The surface covered by the binder lay on a coil-containing protein from an unclassified Caudoviricetes virus, and combined helical segments, strands and a loop bearing a glutamate.

The target sequence was: MEITTNYTKAQLKLLINNPVVAQVAQMILCKLVDEANKGSKKPCASFWRQGENWITEEKLMESLELLLNVELIDSFSAGTLTVIVNVNLGE

The binder was an antibody Fv, which began as: VH: EVQLVESGGGLVQPGGSLRLSCAASGFTFSNYQIHWVRQSPGKGLEWVARISTYINSGRYADSVKGRFTISADTSKNTAYLQMNSLRAEDTAIYYCSRGGYGGSKPFDYWGQGTLVTVSS VL: DIQMTQSPILLSASVGDRVTITCRASQDIIDVLAWYQQRTNGSPRLLIYSADNLQSGVPSRFSGSRSGTDFTLTISSLQPEDEADYYCQQHWDGLLTFGAGTKVEIK

Computed backbone of the complex, before any changes:
């Protein structure tokens, strides 16, 4: 599976000016690729709700909100233990 | 303090055009998506379109693709819905609503609605 | 496309009754589902988001739950002001789909 992303200038500006948000976006991509390589037809990226070793819960949630508003992700679910991020990969 | 005010509704003949406005206040406009949702007798609520105001990018329901265009003017904190090639089934109350920022909470604020009637 | 099947279409109940409204999603949407209330001549009002989170300012008699792709809105003790139309709505796919609605009447 090949994932192609075309950034608008606004999306690129967000990522360049916000390294933490850019790292979250990169982790989402890596997790989606891993799920797709396992044969998933509708891969999702999941994170621990309390955060990861490299990001607090607060920064993770803020980053997901910004990514959602610029349409780099389509939605996310914030469960008690995990956060599940949805990105509609191209047709 | 958050307010959304729709305007521009009215009576129009089939095949005609109409432009709706959604004037927003009380929040940072570029941080939120603006959606249009319509309500007709017998169909209930139907999502129509949304715009990401930060990137000025719109998405549309299949029922309106190619006929409706959503846009925003961030200097005026206003979103617009240009409706072309109107059909009788487009008759509805059109609401604008705020969504997106806050992730898990779509449509936390709604306007009062503006009536669009498509009739001969 | 994700479809939301809402039932019942019409519900008639007495003040004090427990009322349950159900939505079923045509595919997995995790918990990305909201419930709205619309009183006669009013705009929709958000009640529940993320399947079971109560919106600020909404009475605690309202609650939501999820079992797989089945979602439930419950009013634990119906009040006169709860007479309204109720809608579920998903946004997991970034496109938004509403259920057909449930009219709740006080008899």
């Amino acid at each position: 599976m090949e994932i192609t992303t075309n950034y608008t200038k606004a999306q690129l500006k967000l990522l360049i000016n916000n390294p933490v948000v850019a790292q979250v976006a990169q982790m989402i991509l890596c997790k989606l690729v891993d799920e797709a390589n396992k044969g998933s037809k509708k891969p999702c990226a999941s994170f621990w709700r309390q955060g990861e070793n490299w990001i607090t819960e607060e920064k993770l949630m803020e980053s997901l909100e910004l990514l959602l508003n610029v349409e780099l992700i389509d939605s996310f679910s914030a469960g008690t233990l995990t956060v599940i991020v949805n990105v509609n990969l191209g047709e | 303090e958050v307010q959304l005010v729709e305007s521009g509704g009215g009576l129009v003949q089939p095949g005609g055009s109409l432009r709706l406005s959604c004037a927003a206040s009380g929040f940072t406009f570029s941080n939120y998506q603006i959606h249009w949702v319509r309500q007709s007798p017998g169909k209930g609520l139907e999502w129509v379109a949304r715009i990401s105001t930060y990137i000025n990018s719109g998405r549309y329901a299949d029922s309106v693709k190619g006929r409706f265009t959503i846009s925003a003017d961030t200097s005026k904190n206003t979103a617009y819905l240009q409706m072309n090639s109107l059909r009788a089934e487009d008759t509805a109350i059109y609401y604008c609503s705020r969504g997106g920022y806050g992730g898990s909470k779509p449509f936390d604020y709604w306007g009062q609605g503006t009536l669009v009637t498509v009739s001969s | 496309d994700i479809q939301m099947t809402q039932s019942p279409i019409l519900l008639s109940a007495s003040v004090g009754d427990r009322v349950t409204i159900t939505c079923r999603a045509s595919q997995d949407i995790i918990d990305v589902l909201a419930w709205y209330q619309q009183r006669t001549n009013g705009s929709p009002r958000l009640l529940i988001y993320s399947a079971d989170n109560l919106q600020s300012g909404v009475p605690s008699r309202f609650s939501g739950s999820r079992s797989g792709t089945d979602f439930t809105l419950t009013i634990s003790s119906l009040q006169p002001e709860d007479e309204a139309d109720y809608y579920c709505q998903q946004h997991w796919d970034g496109l938004l789909t509403f259920g057909a609605g449930t009219k709740v009447e006080i008899k």

All structures and effects on binding were computational judgements drawn from predicted complexes, and none was measured. Numbering is sequential along each chain; binder residues are marked VH or VL, and unmarked residues belong to the target.

Initially, VH covered helical E65, N69 and V70, and VH R50 formed a salt bridge with E71 in the loop. VL lay over the strands, with VL I30, D31 and V32 gathered around target S77, and VL W92 against C44, F76, I84 and N86. This design served as the current lead until a mutant improved on it.

With VH G103K, VL D31H and VL D93W, the binder was predicted to hold the target more loosely than the current lead. VL D31 had hydrogen-bonded to S77, the VL D93 backbone had bonded to N88, and VH G103 had grazed E65, L68 and F76. The mutant could not be placed reliably, leaving the cause unresolved.

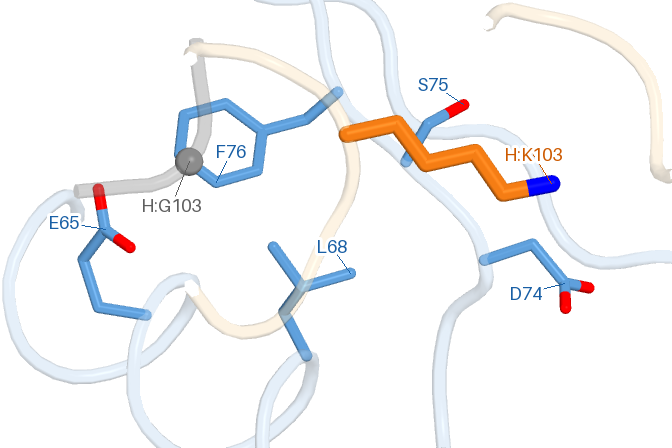
VH G103K is overlaid on the earlier pose near target E65, L68 and F76, with the old side chain gray, the new one orange and the target residues blue. Here and below, any dashes link polar atoms that lie close in one sampled model; the text goes by what most predictions agree on, which may be fewer bonds.

Following VL Q27W, I30Q and V32W, affinity was expected to decrease. VL I30 and V32 had both rested against target S77. A polar amide and a bulky indole may have disturbed that fit, but no dependable pose emerged to confirm it.

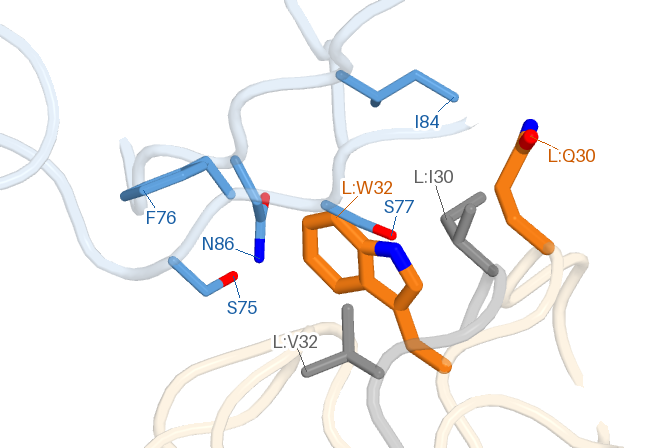
VL V32W and I30Q are shown with target S75, F76, S77, I84 and N86.

The predicted outcome of VH I55S, VH G102N and VL V32Y was a loss of binding. VH I55 had packed against A10 and V70, and the VH G102 backbone had bonded to E65. Losing hydrophobic surface or glycine flexibility could have contributed, although the new geometry was uncertain.

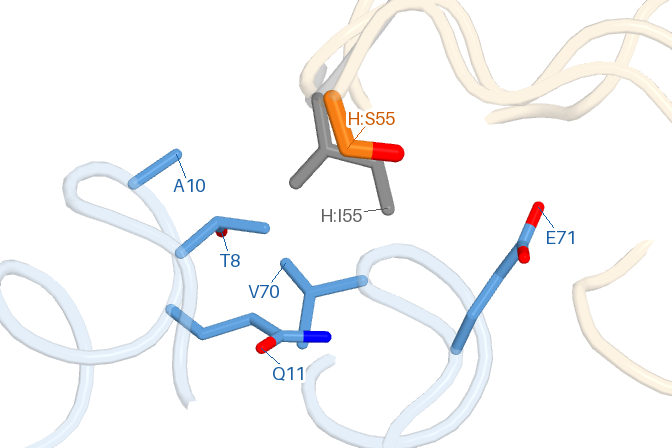
VH I55S is overlaid on the earlier pose near target A10, V70 and E71.

The pairing of VH G100V and VL W92F was computed to be destabilizing. VH G100 had made no persistent contact, whereas VL W92 had supplemented its packing with backbone hydrogen bonds to S75 and N86. The tryptophan was therefore the likelier cause, though the mutant lacked a reliable pose.

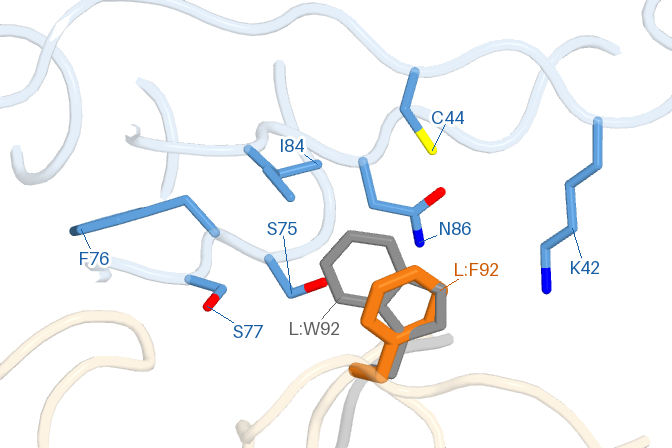
VL W92F is overlaid on the earlier pose near target C44, F76, I84 and N86.

For VH Y101H with VL N53S, the modelled verdict was favorable, and this mutant became the current lead. VH H101 only brushed E65, against which the tyrosine had packed, and VL position 53 made no steady contact in either form. Elsewhere, VH Q33 gained a hydrogen bond to E71 while VH S52 stopped packing there. The mutated residues' own contacts did not explain the gain.

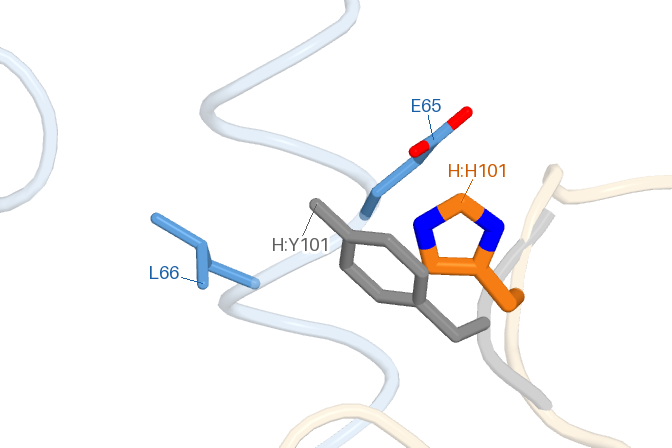
VH Y101H is shown with target E65 and L66.

Carrying VH S104D, the modelled complex appeared less stable than the current lead. The serine had hydrogen-bonded to the F76 backbone, whereas the aspartate merely grazed A78. A carboxylate cannot replace a hydroxyl as a donor, which may explain a loss that renewed packing of VH S52 on E71 did not offset.

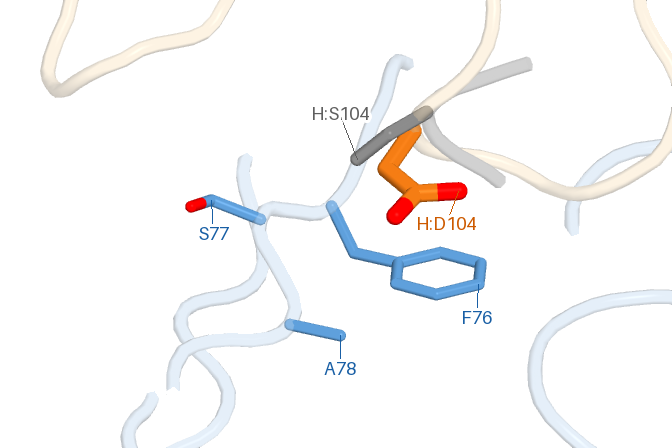
VH S104D is shown with target F76, S77 and A78.

After VH H101F and VL W92F, the binder was predicted to grip far more loosely than the current lead. No trustworthy pose remained. VH H101 had scarcely reached E65, so suspicion again fell on VL W92, which had lain against C44 and N86.

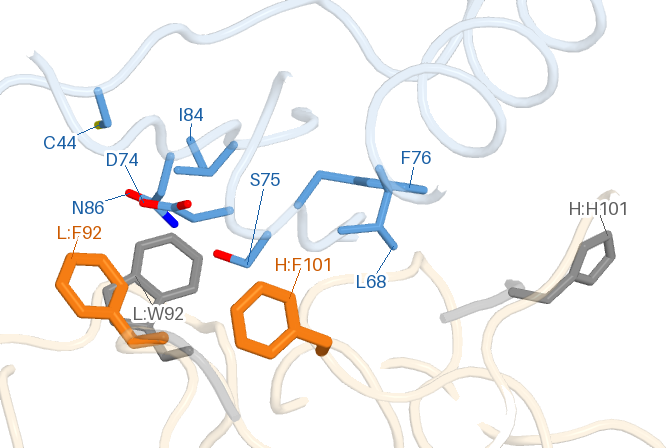
VL W92F and VH H101F are shown with target C44, L68, F76 and N86.

With VH R50K, VH G103M and VL I30N, affinity was expected to stay about the same, and the current lead was kept. The lysine lost the salt bridge to E71, the methionine packed against F76 and A78, and the asparagine exchanged packing on S77 for a hydrogen bond. These gains and losses may have cancelled.

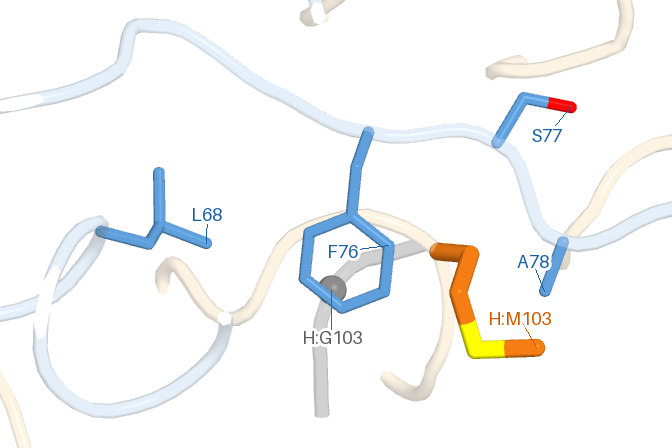
VH G103M is shown with target L68, F76, S77 and A78.

The computed result of VH Y32W and VL D93G was weaker binding. Light contacts from VH position 32 to N69 and from VL position 93 to D74 disappeared. VH S30 and VH S52 also lost hydrogen bonds to N69, and VH Q33 its bond to E71. New bonds to E71 from VH S52 and VH S57, and packing of VL W92 on F76, apparently failed to compensate.

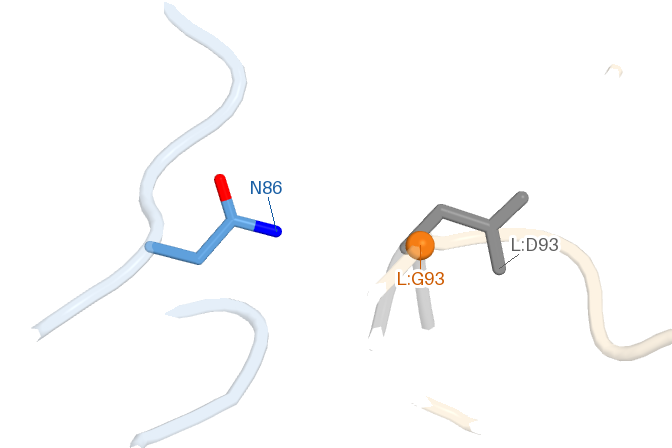
VL D93G is shown with target N86.

Together, VH N31L, Q33Y and G102K were predicted to be strongly destabilizing. VH Q33 had hydrogen-bonded to both E71 and the L68 backbone, while the other two positions had bonded through their backbones to N69 and E65. Larger side chains may have prevented this close approach to the helix, but the complex could not be modelled with confidence.

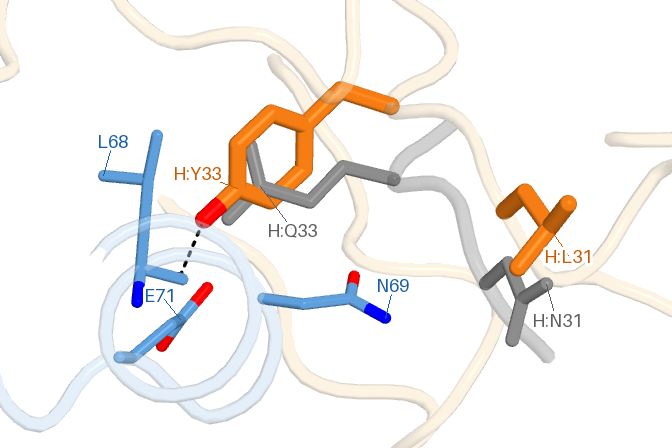
VH Q33Y and N31L are shown with target L68, N69 and E71.

For VH N31S, VH K105E and VL W92F, the computed verdict was highly unfavorable. VH N31 had bound N69 through its backbone, which serine could in principle also do, and VH K105 had no stable target partner. Without a credible pose, the charge reversal could not be separated from the loss of the indole against C44 and N86.

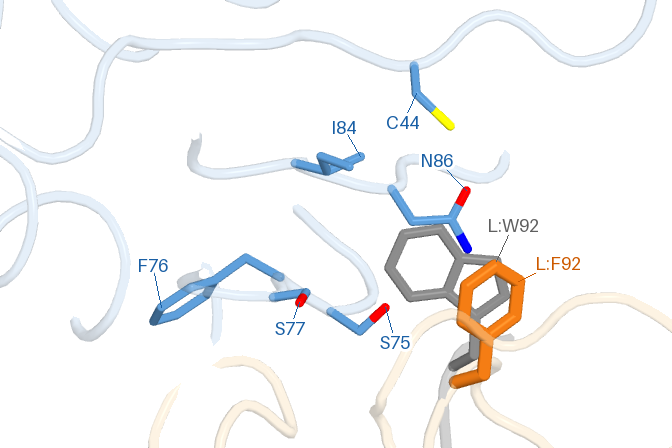
VL W92F is overlaid on the earlier pose near target C44, S75 and N86.

Bearing VH S52Y and Y54L, the predicted complex looked less stable than the current lead. The new tyrosine packed against N69 and E71 but forfeited the serine's bond to the N69 backbone. The leucine only skimmed V70, where the original ring had covered both L14 and V70. The VH R50 salt bridge and hydrogen bonds from VH S30 and VH Q33 also vanished, suggesting that bulk had disrupted the polar network around N69 and E71.

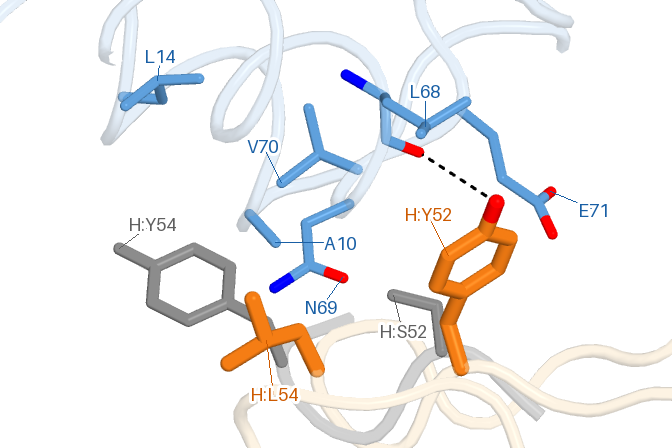
VH S52Y and Y54L are shown with target L14, N69, V70 and E71.

After VL V32F, the binder was predicted to hold on more tightly, and this mutant became the current lead. Valine had packed only against S77, whereas phenylalanine spanned S75, F76, S77, I84 and N86, probably because a flat ring suited the face of the strands. The earlier tryptophan and tyrosine here had come with other mutations, so their extra bulk or polarity was never tested alone. The pose also shifted: VH N31, Y32 and Q33 gained packing on target L66, E65 and L68, respectively, while some hydrogen bonds to N69 and E71 were lost.

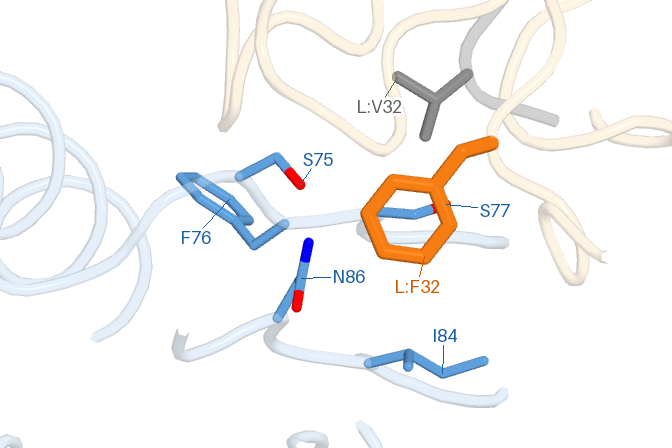
VL V32F is shown with target S75, F76, S77, I84 and N86.

Following VL F32Q and Y49M, affinity was expected to fall sharply. The framework residue VL Y49 had only grazed A78, so replacing the broadly packed phenyl ring with a polar amide was the more plausible cause. The mutant's placement was too uncertain to verify this.

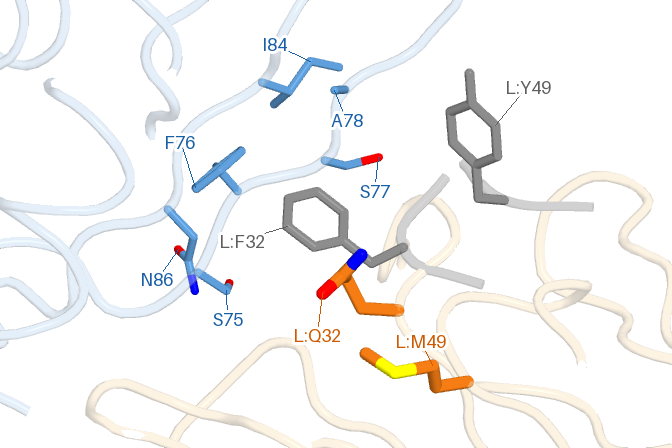
VL F32Q and Y49M are shown with target F76, S77, A78 and I84.

The predicted outcome of VL W92F alone was a large loss of binding, with no reliable pose. This isolated a mutation previously seen only in combination. The indole's packing against C44 and N86 may have positioned the backbone for its bonds to S75 and N86, a role the smaller ring apparently could not fill.

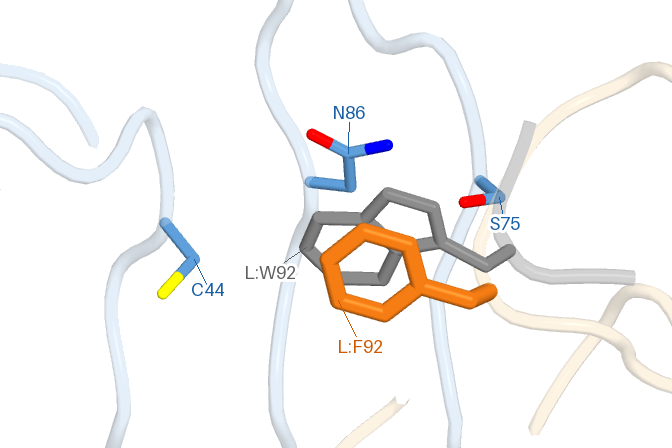
VL W92F is overlaid on the earlier pose beside target C44, S75 and N86.

The combination of VH S52H, VL F32L and VL D93K was computed to be severely destabilizing. VH S52 had hydrogen-bonded to E71, VL F32 had covered the strands, and VL D93 had lightly touched S75. Both halves of the interface may have suffered, although no dependable structure was obtained.

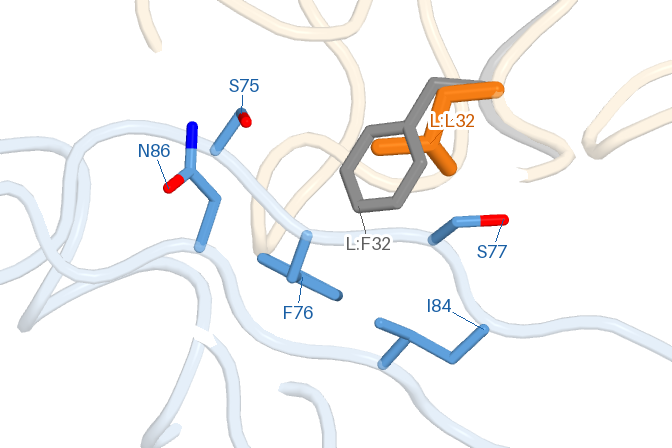
VL F32L is overlaid on the earlier pose near target S75, F76, S77, I84 and N86.

For VH S30A, G100V and F107Y, the predicted verdict was favorable, and the mutant became the current lead. VH A30 kept the backbone bond to N69, while neither VH V100 nor VH Y107 made steady contact with the target. VH S52 gained packing on N69 and VH H101 a hydrogen bond to E65, suggesting an indirect adjustment of the loops that could not be assigned to any single mutation.

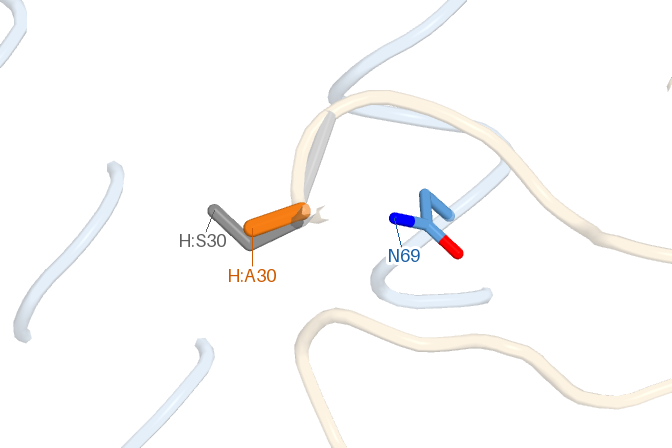
VH S30A is shown with target N69.

This mutant was the best design overall, carrying VH S30A, G100V, Y101H and F107Y with VL V32F and N53S. Its interface was confidently modelled, and its predicted binding was far better than that of the starting design.

Its sequence was: VH: EVQLVESGGGLVQPGGSLRLSCAASGFTFANYQIHWVRQSPGKGLEWVARISTYINSGRYADSVKGRFTISADTSKNTAYLQMNSLRAEDTAIYYCSRGVHGGSKPYDYWGQGTLVTVSS VL: DIQMTQSPILLSASVGDRVTITCRASQDIIDFLAWYQQRTNGSPRLLIYSADSLQSGVPSRFSGSRSGTDFTLTISSLQPEDEADYYCQQHWDGLLTFGAGTKVEIK

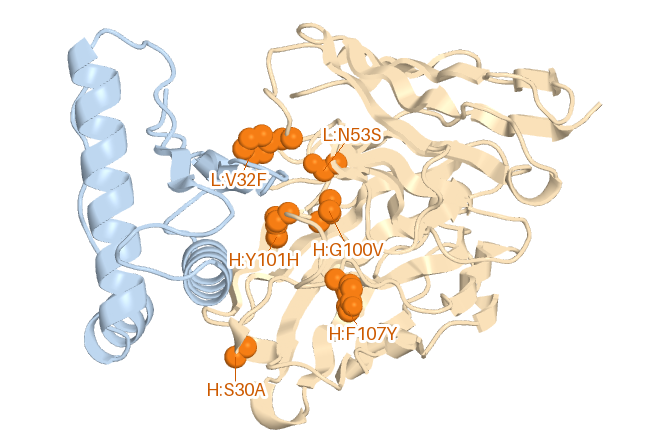
The whole final complex is shown with the target pale blue, the binder pale orange and the side chains that differ from the start as orange spheres.

On the strands, the predictions favored two particular aromatic residues: tryptophan at VL 92 against C44 and N86, and phenylalanine at VL 32 across S75 to S77, I84 and N86. Each was supported by a single mutation, as was the preference for serine over aspartate at VH 104. On the helical side, they favored a close polar fit, with the VH 30 backbone bonded to N69, VH Q33 to the L68 backbone, VH H101 to E65 and a small VH S52 to E71. VH Y54 and VH I55 added hydrophobic cover over V70. VH R50 paired with E71, although lysine was tolerated in one combination.

The predictions argued most clearly against shrinking VL W92. Less directly, since the evidence came from combined mutations, they disfavored removing the ring at VL 32, trimming VH 54 or 55, and placing bulky side chains at VH 33 or 52, where the target appeared to require compact hydrogen-bonding partners.